The target is MJ0448, an uncharacterized protein from Methanocaldococcus jannaschii, and the binder is a nanobody.

Target sequence: MIKILVDNTAYKKFFAQHGFSALIEINNKRILFDAGQNSITLRENLRLFNEKEGFDYIVLSHGHYDHCDGLKYVIENDLINGKVIAHKDAFLDKYAGNRYIGIDEEIKEYLLKKADLEIIEEPYKIDKDIIVSGYVPREYEYEMEEFQCIKDGKRVKDEVNDDMFLIAKGILITGCSHSGIINVVEYGKKLSEIKGVLGGFHLVGVSDNYLNRIVDYFKSQDFWIMPMHCTGFKALTKLSQLNNFVYGHVGKIIGI

Starting nanobody: QVQLVESGGGMVQPGGSLRLSCAASGFTFSDYRMSWVRRAPGKGPEWVSTISWSKGSTSYADSVKGRFTISRDNAKNTLYLQMNSLKPEDTALYYCARDEIYYESGFDYWGQGTQVTVSS

Predicted structure:
């Protein structure tokens, strides 16, 4: 079972917030994939789902504040029962222009010093049905917003090498797809059969040519798509015309 | 109801200092990133500074870097902007804003603003 906990769009009683989070429950494991932007939205949406238990795994799709800073709630309420899985670059100081967009410093300090942190670069199996991608190879051309980070005291281009996805029983879950959504899906196909793809496709602000290529790519696929979060309104209007489109929002429950 | 109330503006000579405050209510202040935005006469909004939900991470526009310092007191639900070495170009209406900036422009709540005038 997959529950959408945080997204830019919410259904009925749920709260919307710029960010992403999903709860995955399978094989007696509770996995939190991202935590959204803040404590209140994550807390209240968990309460509305009657979700009270801690998490056996936390997976960080990448080190941006709108995917990680809801961990303040999780940390303060002692809800981490097991491992936190991330790429090492998730903890870099990250910028969009002059704006800091990385993980909050107190959360980062807790994760690095106190958590049972599993740093990965290669595919990581939680069990037979659950795999975290690790680094996503950039084999296909894609458009990406320009980001920066601090490495060895220097401000450099951030390729977002920490961008990762999770597959649970053939459902691919992505945070923002900073590797390019085609790279995410094609690498996912090497790791598992794909029945559906959900999360942020990061198509806000892309060229019309690239957007048309993405639409054509998904039109030819035999799995469903649920684009959310950073996908953007223009991209959603085009993708929603595909037969395999599913409308996503906070409050959505996906059976697996 | 979310409310943001700015104060501490005024008239000051070039090279002077001012400290702006923003009182926040109607939400859990410590759960949000906060920003200062300014609007000069006849211009659109200009981002000035952002602070993370904790006190750890700050960022500044190039035009104010080294002169302005953003801070917050989560116990008092208050955002601050210390403005030093003020220039005539800093003359603007200064807004406190709850920051939602990630790949999409915008602030979801704004105060009414406090006027800063820098002139000799």
């Amino acid at each position: 079972m997959i529950k959408i906990l945080v997204d830019n769009t919410a259904y009925k009683k749920f709260f919307a917030q710029h960010g992403f989070s999903a709860l995955i429950e399978i094989n007696n494991k509770r996995i939190l994939f991202d935590a959204g932007q803040n404590s209140i939205t994550l807390r209240e949406n968990l309460r509305l789902f009657n979700e009270k238990e801690g998490f056996d795994y936390i997976v960080l799709s990448h080190g941006h504040y709108d995917h990680c800073d809801g961990l303040k709630y999780v940390i303060e309420n002692d809800l981490i029962n097991g491992k936190v899985i991330a790429h090492k670059d998730a903890f870099l100081d990250k910028y969009a222009g002059n704006r800091y967009i990385g993980i909050d410093e107190e959360i980062k300090e807790y994760l690095l010093k106190k958590a049972d942190l599993e740093i990965i670069e290669e595919p990581y199996k939680i069990d037979k049905d659950i795999i975290v991608s690790g680094y996503v190879p950039r084999e296909y051309e894609y458009e990406m917003e320009e980001f920066q980070c601090i490495k060895d005291g220097k401000r450099v281009k951030d390729e977002v090498n920490d961008d990762m996805f999770l597959i649970a029983k053939g459902i691919l879950i992505t945070g923002c797809s900073h590797s390019g959504i085609i790279n995410v899906v094609e690498y996912g196909k090497k790791l598992s059969e794909i029945k559906g793809v959900l999360g942020g496709f990061h198509l806000v602000g892309v060229s019309d040519n690239y957007l048309n290529r993405i639409v054509d790519y998904f039109k030819s696929q035999d799995f469903w798509i649920m684009p959310m979060h950073c996908t953007g309104f223009k991209a959603l209007t085009k993708l929603s015309q595909l037969n395999n489109f599913v409308y996503g929002h906070v409050g959505k429950i996906i059976g697996i | 109801q979310v409310q943001l109330v700015e104060s501490g503006g005024g008239m000051v000579q070039p090279g002077g200092s001012l400290r702006l405050s923003c009182a926040a209510s109607g939400f859990t202040f410590s759960d949000y990133r906060m920003s200062w935005v300014r609007r000069a006469p006849g211009k659109g909004p200009e981002w000035v500074s952002t602070i993370s939900w904790s006190k750890g991470s700050t960022s500044y526009a190039d035009s104010v870097k080294g002169r302005f310092t953003i801070s917050r007191d989560n116990a008092k639900n208050t955002l601050y902007l210390q403005m030093n070495s003020l220039k005539p170009e800093d003359t603007a209406l200064y807004y406190c804003a709850r920051d939602e900036i990630y790949y999409e422009s915008g602030f979801d709540y704004w105060g009414q603003g406090t006027q800063v005038t820098v002139s000799s």

The site combines loops and helices, with aromatic, basic and acidic side chains. Numbering runs sequentially along each chain, without an antibody scheme. Every structure here is computed, and every effect on binding is predicted from those structures rather than measured. The starting nanobody, our first baseline, has no reliable placement on the target.

## Positions 33 and 103

Problem: What happens with histidine in place of Arg33 in the binder's CDR1 loop and threonine in place of Tyr103 in CDR3?

Solution: By the model, this mutant is just as unlikely to bind as the baseline. Neither settles into a convincing pose, leaving no contacts to compare.

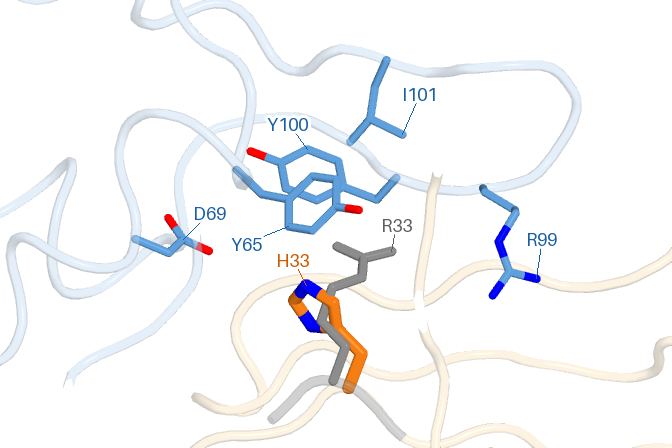
Histidine (new, orange) in place of Arg33 (old, gray), with target residues in blue, including Tyr65, Asp69 and Arg99. Here and below, any dashes link polar atoms that lie close in one sampled model; the description keeps to bonds found in a majority of the models.

## Position 101

Problem: Does threonine in place of Ile101 in CDR3 make a difference?

Solution: The predicted chance of binding stays equally poor. With this smaller, more polar side chain, the nanobody's placement remains uncertain.

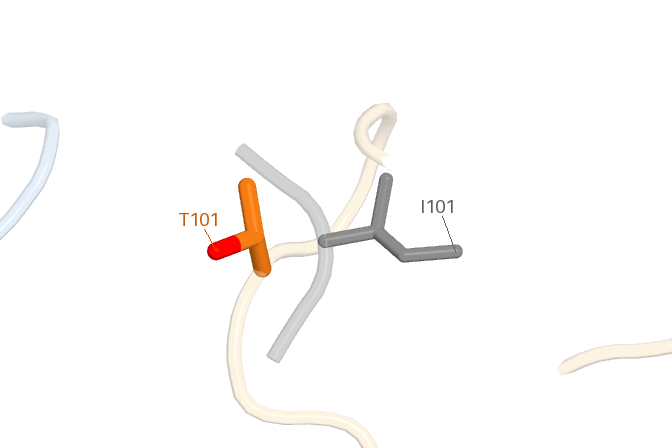
Threonine in place of Ile101, with the old binder overlaid on the new pose.

## Positions 50 and 102

Problem: What about valine in place of Thr50 in CDR2 and tryptophan in place of Tyr102 in CDR3?

Solution: The mutant is far more likely to bind, by the model, and becomes the baseline. A defined interface appears. Trp102 lies against the target's Tyr65, Asp66, Ala96, Arg99, Ile101 and Phe147, hydrogen-bonding to Glu145 and, through its backbone, to Arg99. Val50 only grazes target Arg99 and Tyr100. The broad tryptophan ring looks like the main contributor, but neither replacement is tested alone.

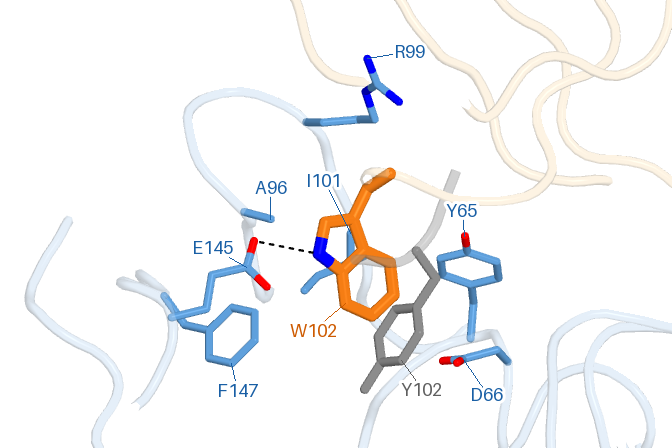
Tryptophan in place of Tyr102, with target residues including Tyr65, Arg99, Glu145 and Phe147.

## Positions 30 and 101

Problem: What follows from aspartate in place of Ser30 in CDR1 and valine in place of Ile101?

Solution: Modelled binding is about as likely as before, so the baseline stays. Asp30 turns serine's side-chain hydrogen bond with target Lys72 into a salt bridge. Val101 leaves the target's His18 for its Tyr65, Arg99 and Ile101. Meanwhile, Trp102 trades target Phe147 for His64, which may offset those gains.

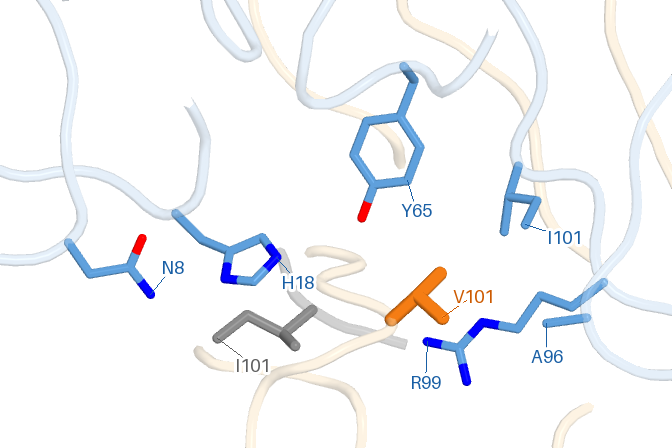
Valine in place of binder Ile101, near the target's His18, Tyr65, Arg99 and Ile101.

## Positions 50, 55 and 101

Problem: How does the binder fare with aspartate in place of Val50, glycine in place of Lys55 in CDR2 and threonine in place of Ile101?

Solution: It is less likely to bind, by the model. Asp50 gains a salt bridge to target Arg99 and Thr101 a hydrogen bond to target His18, while position 55 stays out of contact. However, CDR2 serines lose contacts with the target's Tyr95, Asp104 and Glu105. The new polar pairs may not repay those losses or the cost of shedding water.

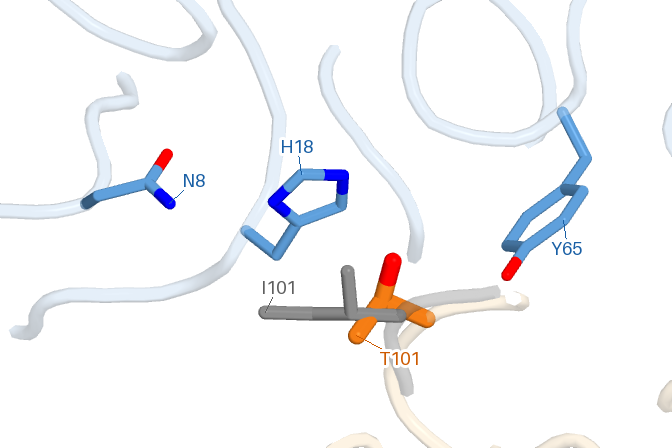
Threonine in place of Ile101, beside target Asn8, His18 and Tyr65.

## Across CDR1 and CDR3

Problem: CDR1 takes glutamate in place of Thr28, aspartate in place of Ser30 and histidine in place of Tyr32. CDR3 takes histidine in place of Tyr103 and tyrosine in place of Ser105. What is the net effect?

Solution: The model sees little change in the likelihood of binding. Glu28 and Asp30 form salt bridges with target Arg43 and Lys72, but binder Asp31 loses its own bridge to Lys72. His103 gives up tyrosine's packing against target His18 and Val204, while positions 32 and 105 offer little contact. Gains and losses plausibly cancel, and nothing is kept.

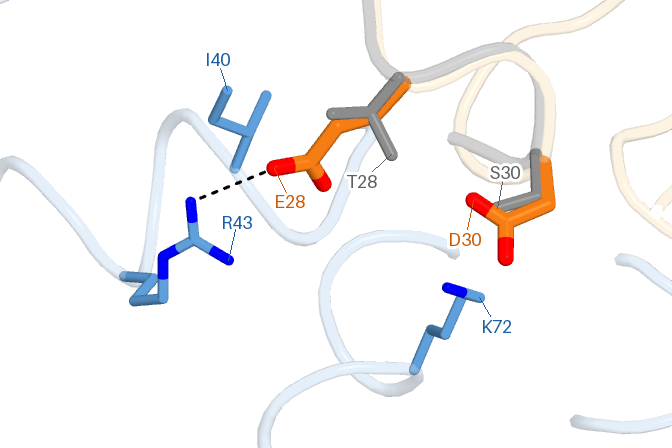
Aspartate in place of Ser30 and glutamate in place of Thr28, with target Ile40, Arg43 and Lys72.

## Positions 30 and 101 again

Problem: What if aspartate in place of Ser30 comes with threonine in place of Ile101?

Solution: Binding becomes less likely, by the model. Asp30 again pairs with target Lys72, and Thr101 hydrogen-bonds to target His18, but Ser52 stops packing against target Asp104. This mutant differs from the earlier Asp30–Val101 mutant only at 101. Since threonine and valine are similar in size, the position appears to prefer a nonpolar side chain.

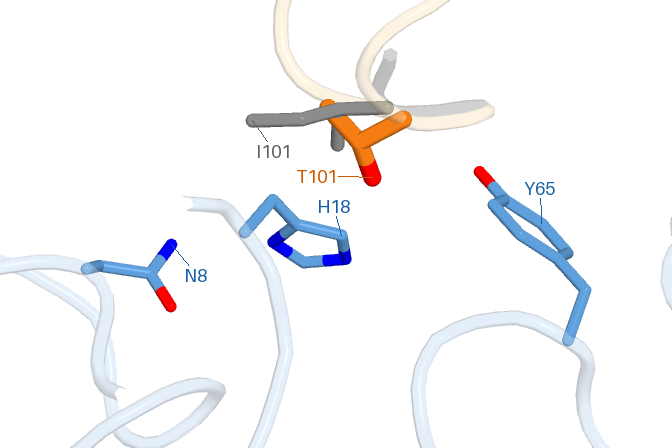
Threonine in place of Ile101, shown with target Asn8, His18 and Tyr65.

## Positions 28 and 101

Problem: How does glutamate in place of Thr28 combine with valine in place of Ile101?

Solution: The model finds this mutant far less likely to bind. Glu28, like threonine, merely brushes target Ile40 and finds no charged partner. Val101 stays against target His18, and Ser59 shifts from target Tyr95 to Arg99. These modest changes do not explain so large a drop.

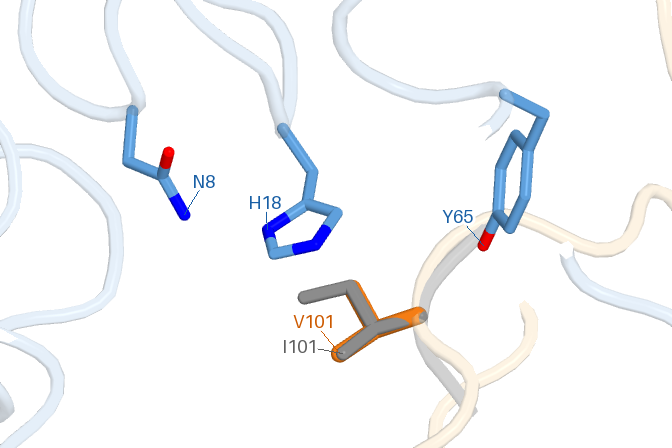
Valine in place of Ile101, near target Asn8, His18 and Tyr65.

## Positions 28, 30, 65 and 101

Problem: What comes of glutamate in place of Thr28, aspartate in place of Ser30, glutamate in place of framework Lys65 and valine in place of Ile101?

Solution: This mutant is more likely to bind, by the model, and all four replacements enter the baseline. Glu28 now rests against target Ile40 and pairs with Arg43, while Asp30 pairs with target Lys72, matching acids to a basic patch. Val101 moves from the target's His18 to its Tyr65, Arg99 and Ile101.

Glu65 makes no lasting contact, so any effect it has is presumably indirect. Subsets of these replacements were neutral or harmful, which suggests their value depends on the combination.

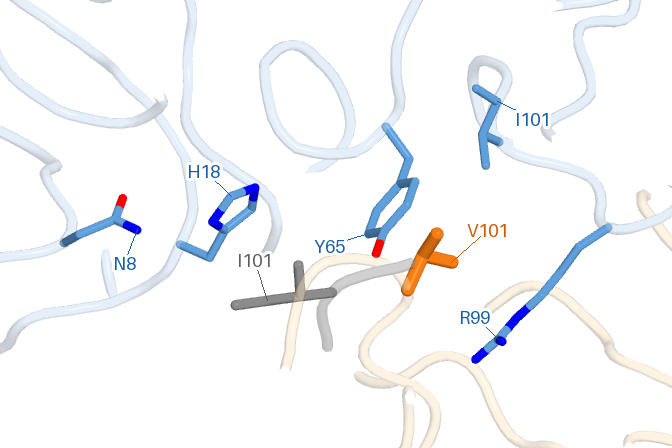
Valine in place of binder Ile101, among the target's His18, Tyr65, Arg99 and Ile101.

## Positions 54, 56 and 99

Problem: What about tyrosine in place of Ser54 and asparagine in place of Gly56 in CDR2, plus tryptophan in place of Asp99 in CDR3?

Solution: Predicted binding is far less likely, and the pose becomes unreliable. In the baseline, Ser54 hydrogen-bonds to target Asp104, Gly56 skims target Glu105, and Asp99 forms a salt bridge with target Arg99. Crowding and the lost charge are plausible causes, though their effects cannot be separated.

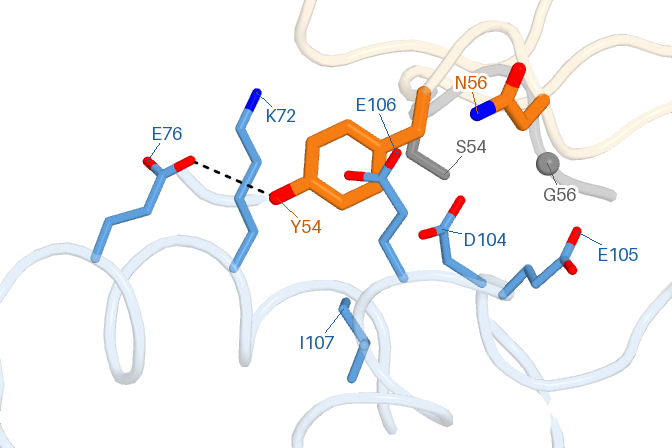
Tyrosine in place of Ser54 and asparagine in place of Gly56, near target Asp104, Glu105 and Glu106.

## Positions 55, 58 and 101

Problem: What changes with glycine in place of Lys55, lysine in place of Thr58 in CDR2 and threonine in place of Val101?

Solution: By the model, the mutant is about as likely to bind as the baseline, which stays. Gly55 and Lys58 make only glancing contacts. Thr101 exchanges valine's packing for contact with target His18, including a hydrogen bond, while Trp102 loses touch with that histidine. Rearranged hydrogen bonds at binder Glu100 may compensate.

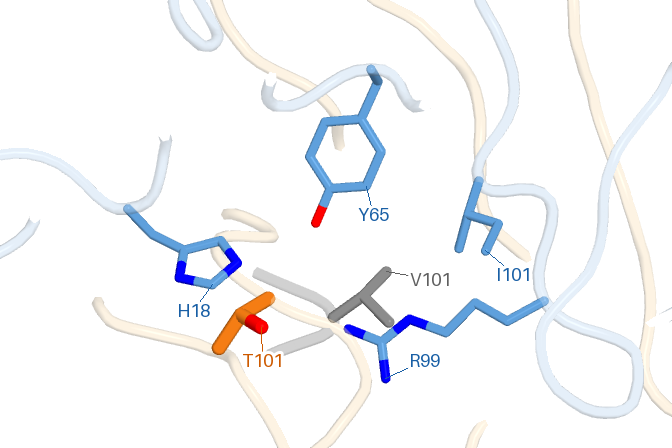
Threonine in place of Val101, with the target's His18, Tyr65, Arg99 and Ile101.

## Position 58

Problem: Does tyrosine in place of Thr58 matter?

Solution: The model makes binding slightly more likely, and Tyr58 joins the baseline. Threonine had no consistent contact, whereas the larger ring just reaches target Tyr100. That light touch could account for a small gain.

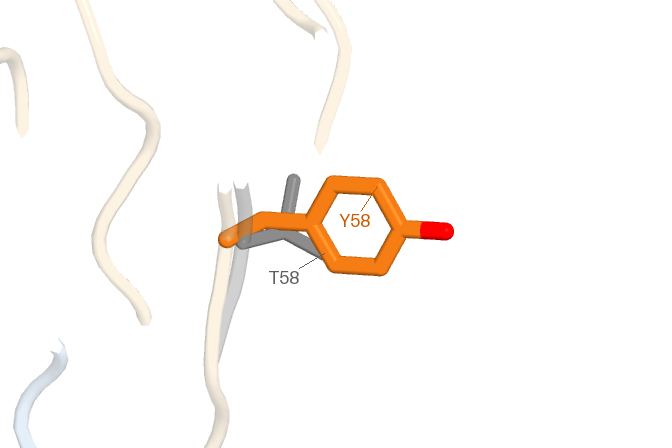
Tyrosine in place of the binder's Thr58.

## Positions 50, 52 and 59

Problem: How does CDR2 respond to aspartate in place of Val50, histidine in place of Ser52 and tyrosine in place of Ser59?

Solution: The mutant is far less likely to bind, by the model, and has no dependable pose. Baseline Ser52 hydrogen-bonds to target Asp104, and Ser59 to the backbone of target Asn98 and Tyr100. Rings may not fit where these small hydroxyl groups sit. Asp50 also adds charge at a nonpolar position, so no single replacement can be blamed.

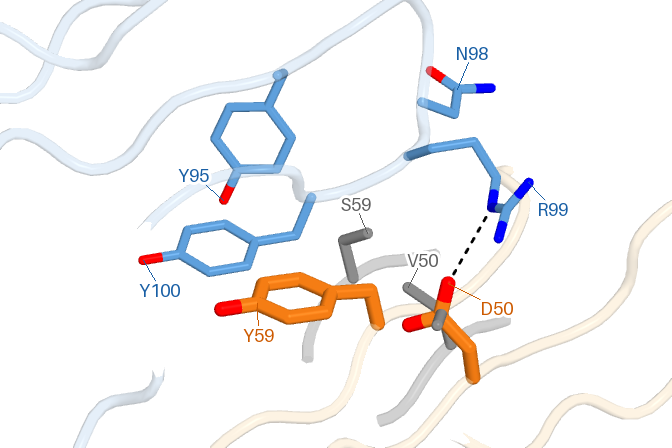
Tyrosine in place of Ser59 and aspartate in place of Val50, with target Tyr95, Asn98, Arg99 and Tyr100.

## Positions 55 and 58

Problem: What happens with glycine in place of Lys55 and threonine back in place of Tyr58?

Solution: The computed likelihood of binding hardly moves, and the baseline stays. Gly55 grazes target Asp104, and Thr58 brushes target Tyr100 much as tyrosine does. Both positions seem peripheral.

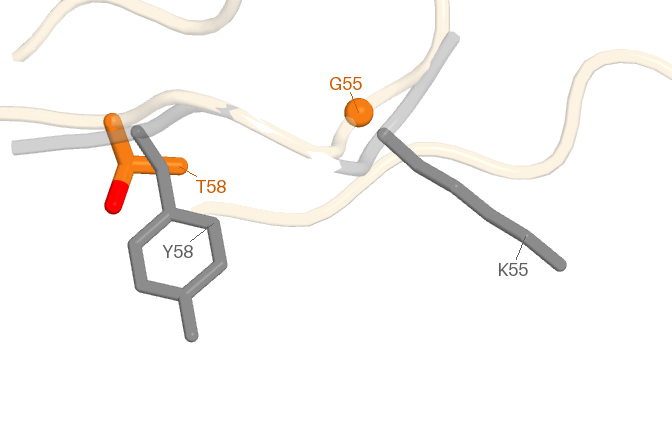
Threonine in place of Tyr58 and glycine in place of Lys55 on the binder.

## Positions 55, 58 and 101 again

Problem: And glycine in place of Lys55, histidine in place of Tyr58 and threonine in place of Val101?

Solution: Binding is slightly less likely, by the model. Gly55 and His58 only skim the target. Thr101 again turns to target His18, giving up valine's packing, and Gly106 loses its backbone hydrogen bond to target Arg99. Similar shifts were neutral alongside Lys58, so their cost is probably small.

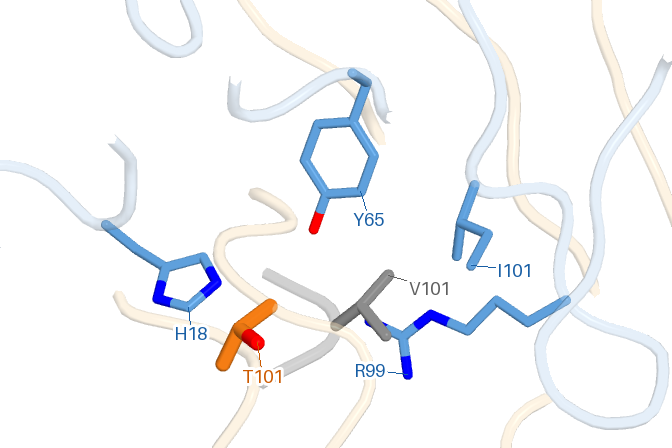
Threonine in place of Val101, near the target's His18, Tyr65, Arg99 and Ile101.

## Positions 100 and 107

Problem: What do glutamine in place of Glu100 and tyrosine in place of Phe107 do in CDR3?

Solution: Together they leave the mutant slightly more likely to bind, by the model, and both are kept. Gln100 preserves the hydrogen bond to target Gln37 without a charge, and Tyr107 lies against target Arg99 as phenylalanine did. These unchanged contacts do not explain the gain.

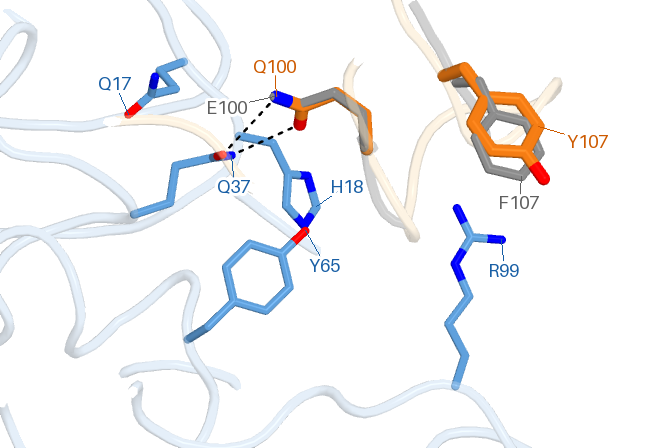
Glutamine in place of Glu100 and tyrosine in place of Phe107, with target residues including Gln37 and Arg99.

## What the target wants

That last mutant is the best overall, predicted to be far more likely to bind than the starting nanobody, with a confidently modelled interface.

Final nanobody: QVQLVESGGGMVQPGGSLRLSCAASGFEFDDYRMSWVRRAPGKGPEWVSVISWSKGSYSYADSVEGRFTISRDNAKNTLYLQMNSLKPEDTALYYCARDQVWYESGYDYWGQGTQVTVSS

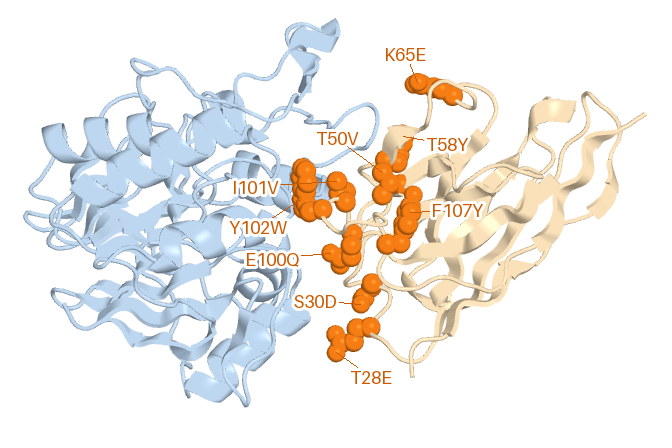
The final complex, with the target pale blue, the binder pale orange and side chains that differ from the start as orange spheres.

In CDR3, the predictions favor tryptophan at 102 and a compact, nonpolar valine at 101, together covering the target's His18, Tyr65, Asp66 and Ile101. Target Arg99 is met by an acid at binder position 99 and an aromatic ring at 107. In CDR1, acids at 28, 30 and 31 complement target Arg43 and Lys72, although those at 28 and 30 appear in an improved mutant only alongside Glu65 and Val101.

In CDR2, the favored pattern is valine at 50, Trp53 spread across the target's Asp69, Lys72 and Ile107, and small, hydrogen-bonding serines at 52, 54 and 59. Positions 55 and 58 are more tolerant.

The predictions argue against combinations that put rings at those serines, remove binder Asp99 or add aspartate at 50. Threonine at 101 never features in an improvement, and a new salt bridge is not enough to make predicted binding more likely.